The target was the SAV-6107-like HEPN domain-containing protein from Micromonosporaceae.

Here is its sequence: MSACLETADRLLTTVIRGARGCWPRACAWLLRYELEAAMDRYWQRACSEIGQAHAQRHKLLLLGHYAGDEIGRRASYLWWALSRAGHHHAYELGITATELARLRAELVDVITLLDTQEVR

And here is the starting minibinder: HGERKVIGVKVLNKEAARAYTASLFNHLLDIGATLDQFDYNDDKMILRYSFEEGGKTYVSTVEIERVDPDDDNIVRVTVSEEVRN

Computed backbone of the complex, before any changes:
């Protein structure tokens, strides 16, 4: 487990204990960063040209074609869910501890799939 | 109230910037600090926190932003600080 994922887990534990304010968003930011790193590791193995693209949305779009529809959909869902957690509208509730925990569990599963995905 | 000064600017790759930020979060949790601001989009992150030392309040701001249109792995980390009486 990476040191950054360990830090995200520490933040999640703090949020579960009732921490408020910006800590849930900080946790979501680290989790999204970990997803992006896992995708970049995959792209380095599968097609480094795609890995050098500027937009994560383009990398996500192509992921289903290279790694399979299931991984592509799960990664895309995570990326957008974690991105939404960082945005705030006055009439919206912030991300909850329960939602963060679910996203973290799904993230670990998707990272495992990406890291073990056979290329070619 | 006080004058805000940039106290550090570094160009890092994303992995180093993530490690720096994670280390900062661990430190803030260790000392029981609150995170006064944390906002991000696809290109930039900004965080702000406060701590007290020697009877003064220090407000630190960290900004991480993409700076190279040809390499999305290059970011600039800017640290600034304000002292309140």
């Amino acid at each position: 487990m990476s040191a950054c994922l360990e830090t995200a887990d520490r933040l999640l534990t703090t949020v579960i204990r009732g921490a408020r304010g910006c800590w849930p968003r900080a946790c979501a930011w680290l989790l999204r960063y970990e997803l992006e790193a896992a995708m970049d590791r995959y792209w380095q193995r599968a097609c480094s040209e795609i890995g050098q693209a500027h937009a994560q949305r383009h990398k996500l779009l192509l992921l289903g074609h290279y790694a399979g529809d299931e991984i592509g959909r799960r990664a895309s869902y995570l990326w957008w869910a974690l991105s939404r957690a960082g945005h705030h509208h006055a009439y919206e509730l912030g991300i909850t501890a329960t939602e963060l925990a679910r996203l973290r569990a799904e993230l670990v599963d998707v990272i495992t799939l990406l890291d073990t995905q056979e290329v070619r | 109230h006080g004058e805000r000064k940039v106290i550090g600017v570094k160009v890092l790759n994303k992995e180093a910037a993530r490690a720096y930020t994670a280390s900062l979060f661990n430190h803030l949790l260790d000392i029981g600090a609150t995170l006064d601001q944390f906002d991000y989009n696809d290109d930039k992150m900004i965080l702000r926190y406060s701590f007290e030392e020697g009877g003064k309040t220090y407000v630190s701001t960290v900004e991480i932003e993409r700076v190279d249109p040809d390499d999305d792995n290059i970011v600039r980390v800017t640290v600034s600080e304000e002292v309140r009486n």

Every structure and every effect on binding that follows was computed, and none was measured.

## Mutant 1: A17K+S60R

We begin with A17K in the binder's helix and S60R in its fourth strand. Neither original residue had a steady contact with the target. The double mutant was predicted to perform better than the start, so it became the template, the best design so far and the base for further edits. K17 just grazed target W29, and R60 found no lasting partner. These contacts explained little, and neither edit could be credited alone.

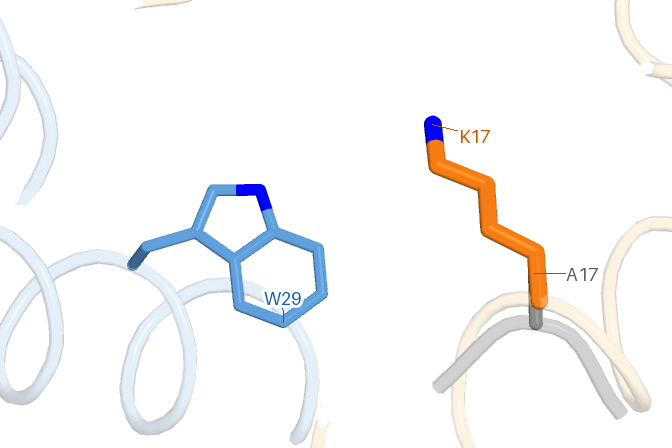
Here is A17K beside target W29, with the old side chain in gray, the new one in orange and the target in blue. Dashes in these pictures mark polar contacts in a single prediction; the discussion ignores those that don't recur across predictions.

## Mutant 2: L29Y

Farther along the helix, L29 rested against target R10, L11 and W23. After L29Y, the modelled interface was far less stable, and leucine stayed. The tyrosine hydrogen-bonded to the backbone of target R10 and T14 but lost W23. Its larger, more polar ring probably fitted this spot poorly, despite the new bonds.

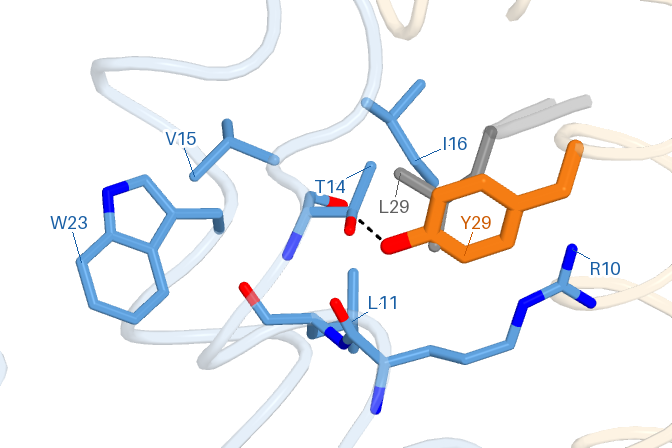
L29Y is shown among target R10, L11, T14 and W23.

## Mutant 3: K14W

Early in the helix, K14 made a backbone hydrogen bond to target Y33. With K14W present, the binder's grip was expected to hold about steady, and the template was kept. Tryptophan only brushed target E36 and Q56, so its large ring apparently found little to bury itself against.

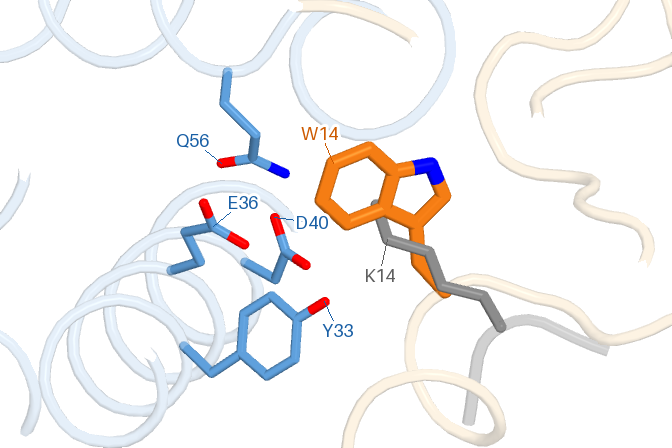
K14W appears with target Y33, E36, D40 and Q56.

## Mutant 4: F38T

On the second strand, F38 lay against target C22, R25, A26 and W29. Here F38T was predicted to favor binding, and it joined the template. Threonine lost A26 but kept the rest, including a backbone hydrogen bond to R25. Elsewhere, binder R18 traded a salt bridge with target E34 for one with D40. A small, branched residue that suits a strand may have let the binder settle more comfortably.

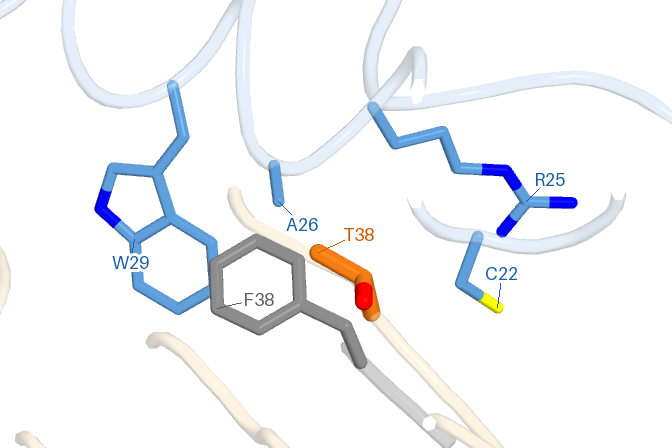
F38T is drawn against target C22, R25, A26 and W29.

## Mutant 5: N26S+E63R

In the helix, N26 hydrogen-bonded to target T7 and R10, while E63 on the fourth strand had no regular target partner. Edited by N26S+E63R, the binder was predicted to bind about as strongly, and neither edit was retained. R63 also stayed clear of the target. S26 gave up T7 but still bonded to R10, which may have been enough.

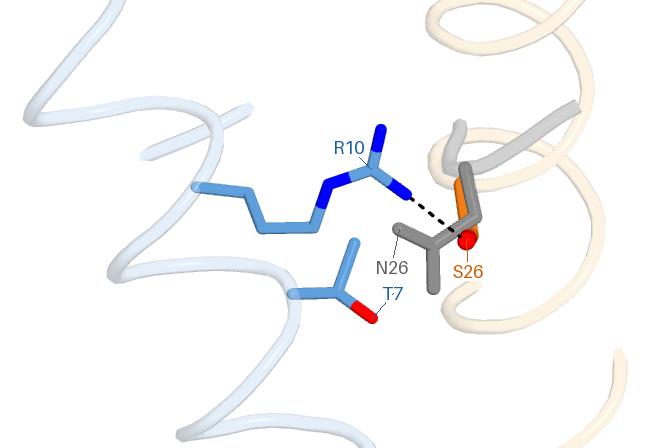
N26S is shown with target T7 and R10.

## Mutant 6: L29V

Back to helix residue L29, which touched target R10, L11 and W23. With L29V, the computed complex stayed about as stable, and the template stood. Valine kept target R10 and W23 and exchanged L11 for V15. Set beside the tyrosine result, this suggested a site suited to modest aliphatic side chains.

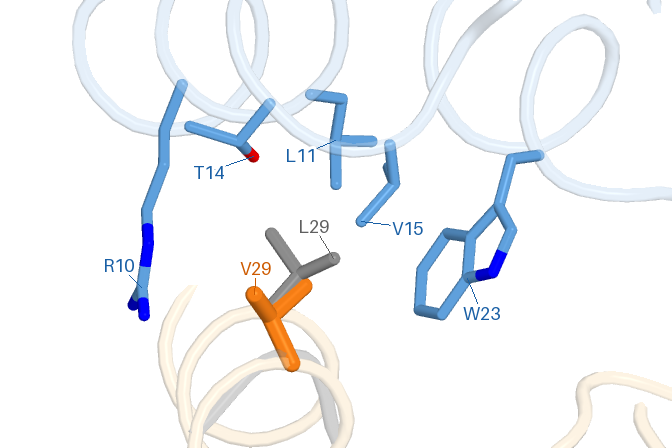
L29V sits among target R10, L11, V15 and W23.

## Mutant 7: F25H+N41R

F25 in the helix nestled among target L11, A26, W29 and L30, whereas loop residue N41 hardly reached target R32. The F25H+N41R mutant was predicted to perform far worse than the template and was dropped. It could not be placed reliably on the target, leaving no new contacts to read. A polar histidine in that hydrophobic pocket was the likelier cause, although N41R could not be excluded.

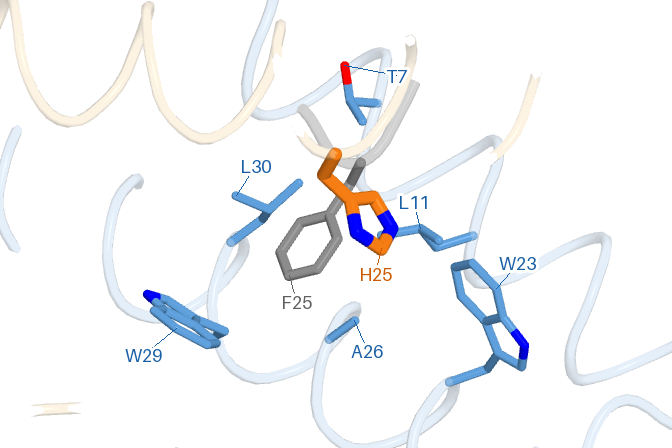
F25H is overlaid on the template's pose, near target L11, A26, W29 and L30.

## Mutant 8: F25E+D72E

This pair changed the same pocket residue, F25, along with loop residue D72, which formed a salt bridge with target K59. The predicted interface after F25E+D72E was much less stable, and both edits were discarded. Again, no trustworthy bound arrangement emerged. Burying a charge among nonpolar residues is costly, so suspicion fell on F25E, though it was not tested alone.

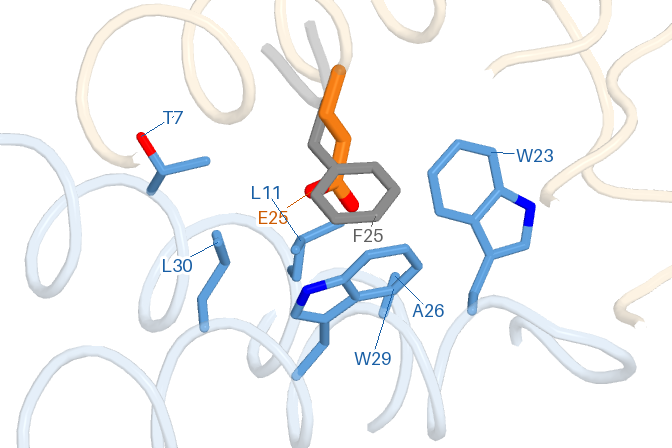
F25E is overlaid on the template's pose, near target L11, A26, W29 and L30.

## Mutant 9: N73H

Out in a binder loop, N73 skimmed target Q52. With N73H in place, the modelled hold on the target was essentially unchanged, so the template remained. Histidine leaned more fully on Q52, while binder D72 lost its salt bridge to target K59. Perhaps those changes cancelled, or perhaps neither mattered much.

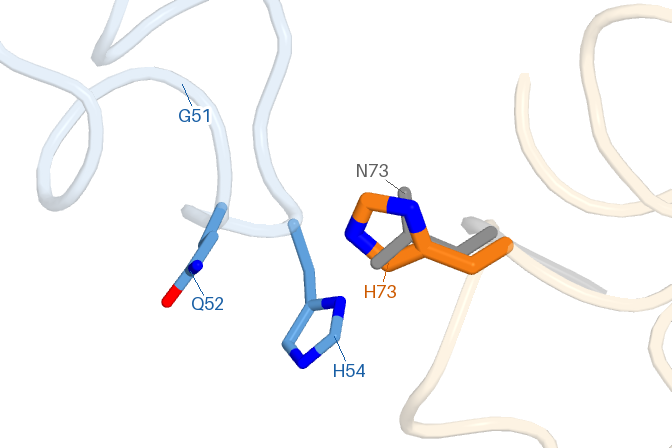
N73H appears beside target G51, Q52 and H54.

## Mutant 10: N26D

We return to helix residue N26 and its hydrogen bonds with target T7 and R10. N26D had a roughly neutral influence on predicted binding and was not adopted. Aspartate touched T7 and formed a salt bridge with R10. Charged groups give up favorable contact with water when they pair, which may explain the lack of gain.

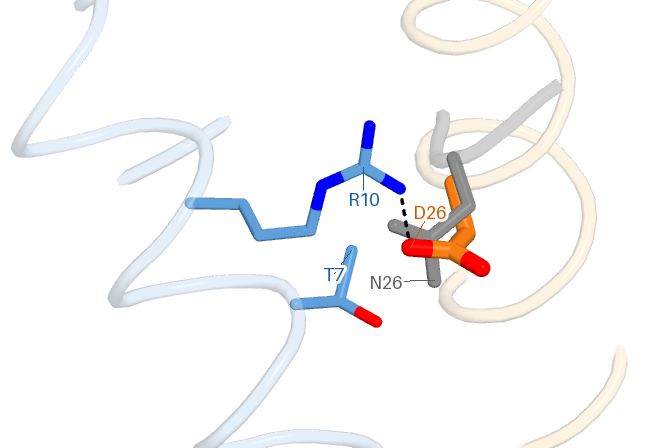
N26D is drawn with target T7 and R10.

## Mutant 11: L35W

L35, on the second strand, sat against target C22 and W23. Carrying L35W, the binder was expected to bind less strongly, so leucine was kept. Tryptophan held both contacts and added target A26, but other interactions slipped, including binder Y40's hydrogen bond to the backbone of target L82. The extra bulk may have nudged the partners out of alignment.

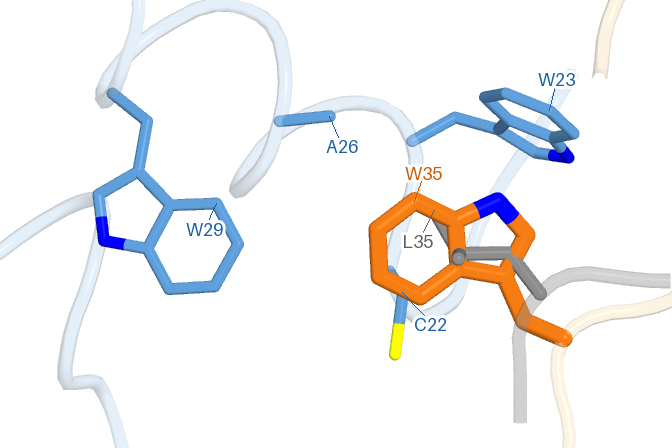
L35W is shown against target C22, W23, A26 and W29.

## Mutant 12: K14Y

In this template, helix residue K14 formed a salt bridge with target D40, while lying near the like charge of target K59. Owing to K14Y, the modelled complex weakened, and the edit was set aside. Tyrosine hydrogen-bonded to target E36 and touched Q56, but could not replace the charge pair. That loss may have been the cost, since the tolerated K14W came in a template where K14 had no such bridge.

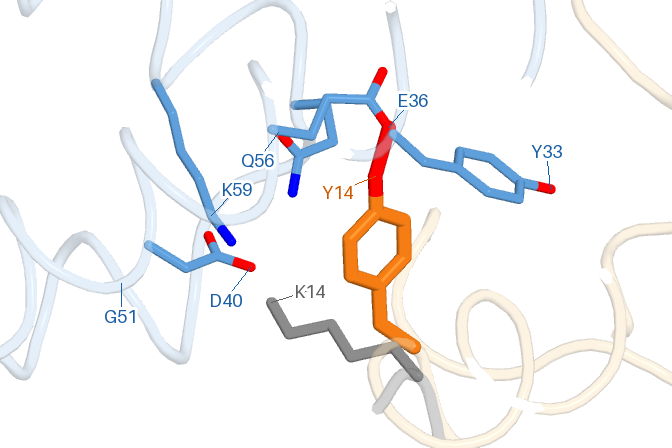
K14Y appears among target E36, D40, Q56 and K59.

## Mutant 13: M45N

On the third strand, M45 leaned on target W29 and Y33. The M45N mutant performed better in the predictions and became the new template. Asparagine stayed against W29 and hydrogen-bonded to Y33, while binder R18 gained a salt bridge with target E36. A short amide plausibly suited this aromatic patch because tyrosine offers a polar hydroxyl as well as a ring.

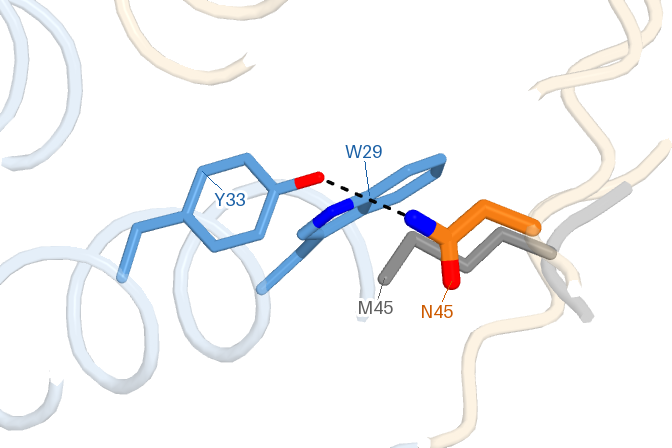
M45N is shown beside target W29 and Y33.

## Mutant 14: A33D+D39T

Loop residue A33 made glancing contact with target W23, and D39 on the second strand formed a salt bridge with target R25. After A33D+D39T, the computed interface was less stable, and the pair went no further. D33 still only grazed W23, while T39 lost the bridge and scarcely met target W29. The broken charge pair was a likely reason, but the new charge at position 33 could also have contributed.

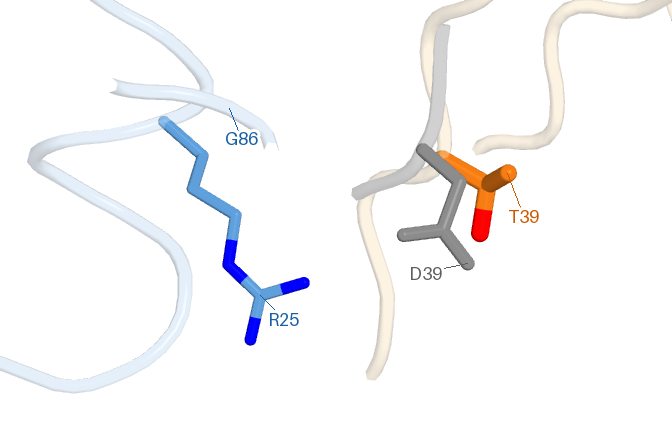
D39T is drawn with target R25 and G86.

## Mutant 15: Y40Q

Next on that strand, Y40 pressed against target W29, R32 and G86 and hydrogen-bonded to the backbone of L82. With Y40Q, the binder's grip was predicted to hold, and the template did not change. Glutamine kept W29 and R32, and its backbone bonded to that of G86. New hydrogen bonds from binder D39 and N41 to target H87 may have helped offset the missing ring.

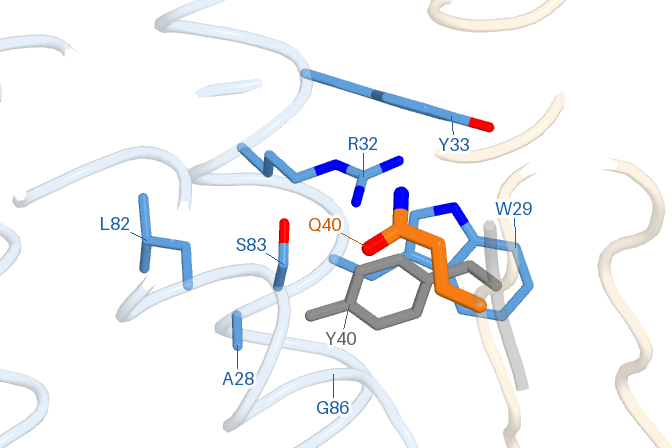
Y40Q sits among target W29, R32, L82 and G86.

## Mutant 16: D30N

Late in the helix, D30 formed a salt bridge with target R10. D30N was about neutral for computed binding and was not carried forward. Asparagine hydrogen-bonded to R10 instead, and binder N26 lost its contact with target T7. A polar partner for the arginine seemed sufficient here, even without a charge.

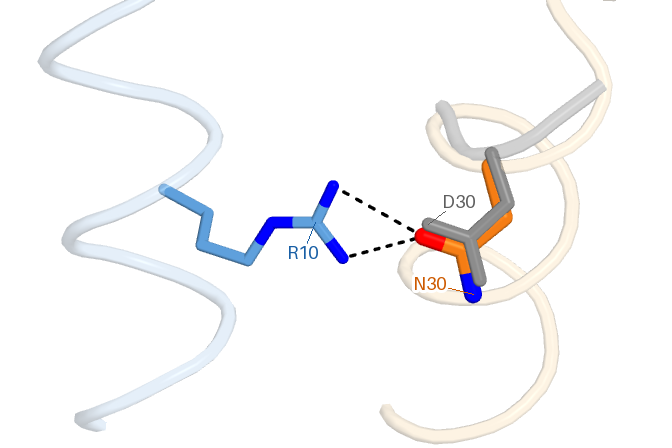
D30N is shown next to target R10.

## Mutant 17: K17A

Helix residue K17 by now rested on target Y33, and K17A restored the starting alanine. So edited, the binder was expected to bind about as strongly, and the template kept its lysine. Alanine hardly reached Y33, suggesting that this contact was dispensable. That did not establish S60R as the source of the first mutant's gain, because the template had since changed.

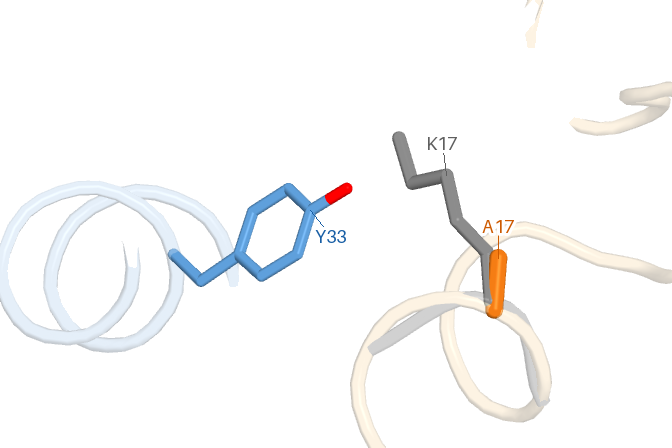
K17A appears beside target Y33.

## Mutant 18: D30E

Now consider helix residue D30 again, paired with target R10. With D30E, the predicted complex stayed intact much as before, and aspartate was retained. Glutamate preserved the salt bridge, presumably because these flexible side chains could accommodate the extra length.

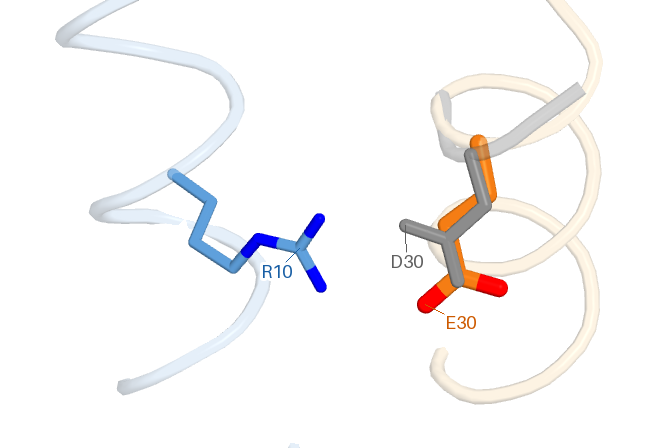
D30E is drawn with target R10.

## Mutant 19: N26E

One helical turn away, N26 still hydrogen-bonded to target T7 and R10. The N26E mutant was predicted to perform on par with the template, which was kept. Glutamate bonded to T7 and formed a salt bridge with R10. As with serine and aspartate, one polar partner for that arginine seemed about as good as another.

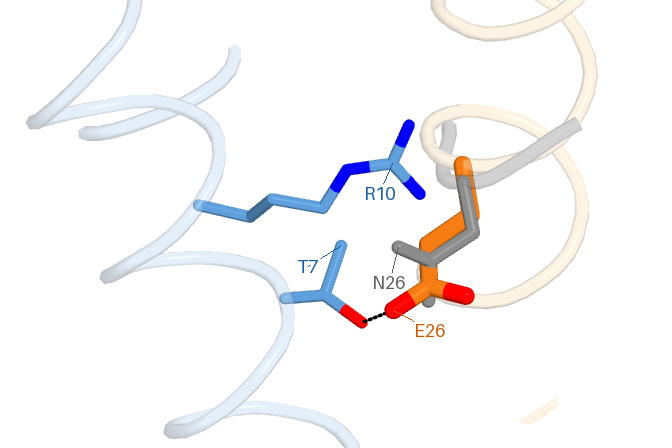
N26E is shown beside target T7 and R10.

## What the predictions favored

The best design overall was mutant 13, which carried A17K+F38T+M45N+S60R and ranked far above the start in predicted binding.

Here is its sequence: HGERKVIGVKVLNKEAKRAYTASLFNHLLDIGATLDQTDYNDDKNILRYSFEEGGKTYVRTVEIERVDPDDDNIVRVTVSEEVRN

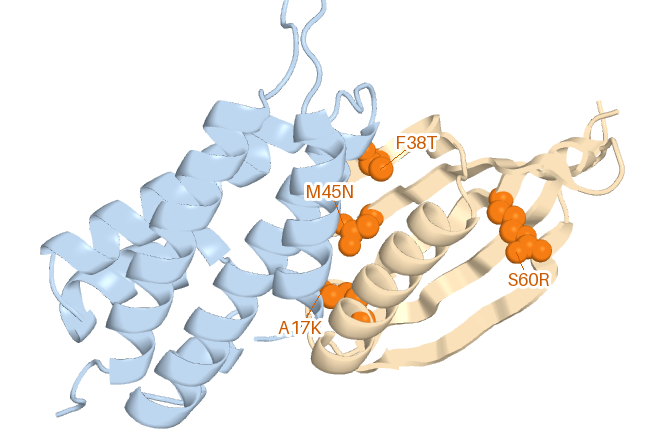
The whole complex is shown with the target in pale blue, the binder in pale orange and the side chains that differ from the start as orange spheres.

So what did this target want? The predictions favored a hydrophobic center of well-matched sizes. Binder F25 filled the pocket of target L11, A26, W29 and L30, with T21 and A22 packed alongside. Position 29 took leucine or valine, and position 35 preferred leucine to tryptophan. Around target W29, smaller polar residues were favored at binder positions 38 and 45, namely threonine and asparagine, while position 40 accepted tyrosine or glutamine.

Around that center, the favored design matched charges: binder K14 and R18 faced the target's acidic E36 and D40 patch, and binder D39 and D42 met target R25 and R32, although R18 and D42 were never varied. Opposite target R10, binder positions 26 and 30 accepted either neutral polar or acidic side chains.

The predictions argued against bulky rings at binder positions 29 and 35, and against giving up K14's salt bridge. Less certainly, since those edits came in pairs, they also argued against polarity at position 25 and losing the acid at 39. Added contacts alone did not make a better predicted interface.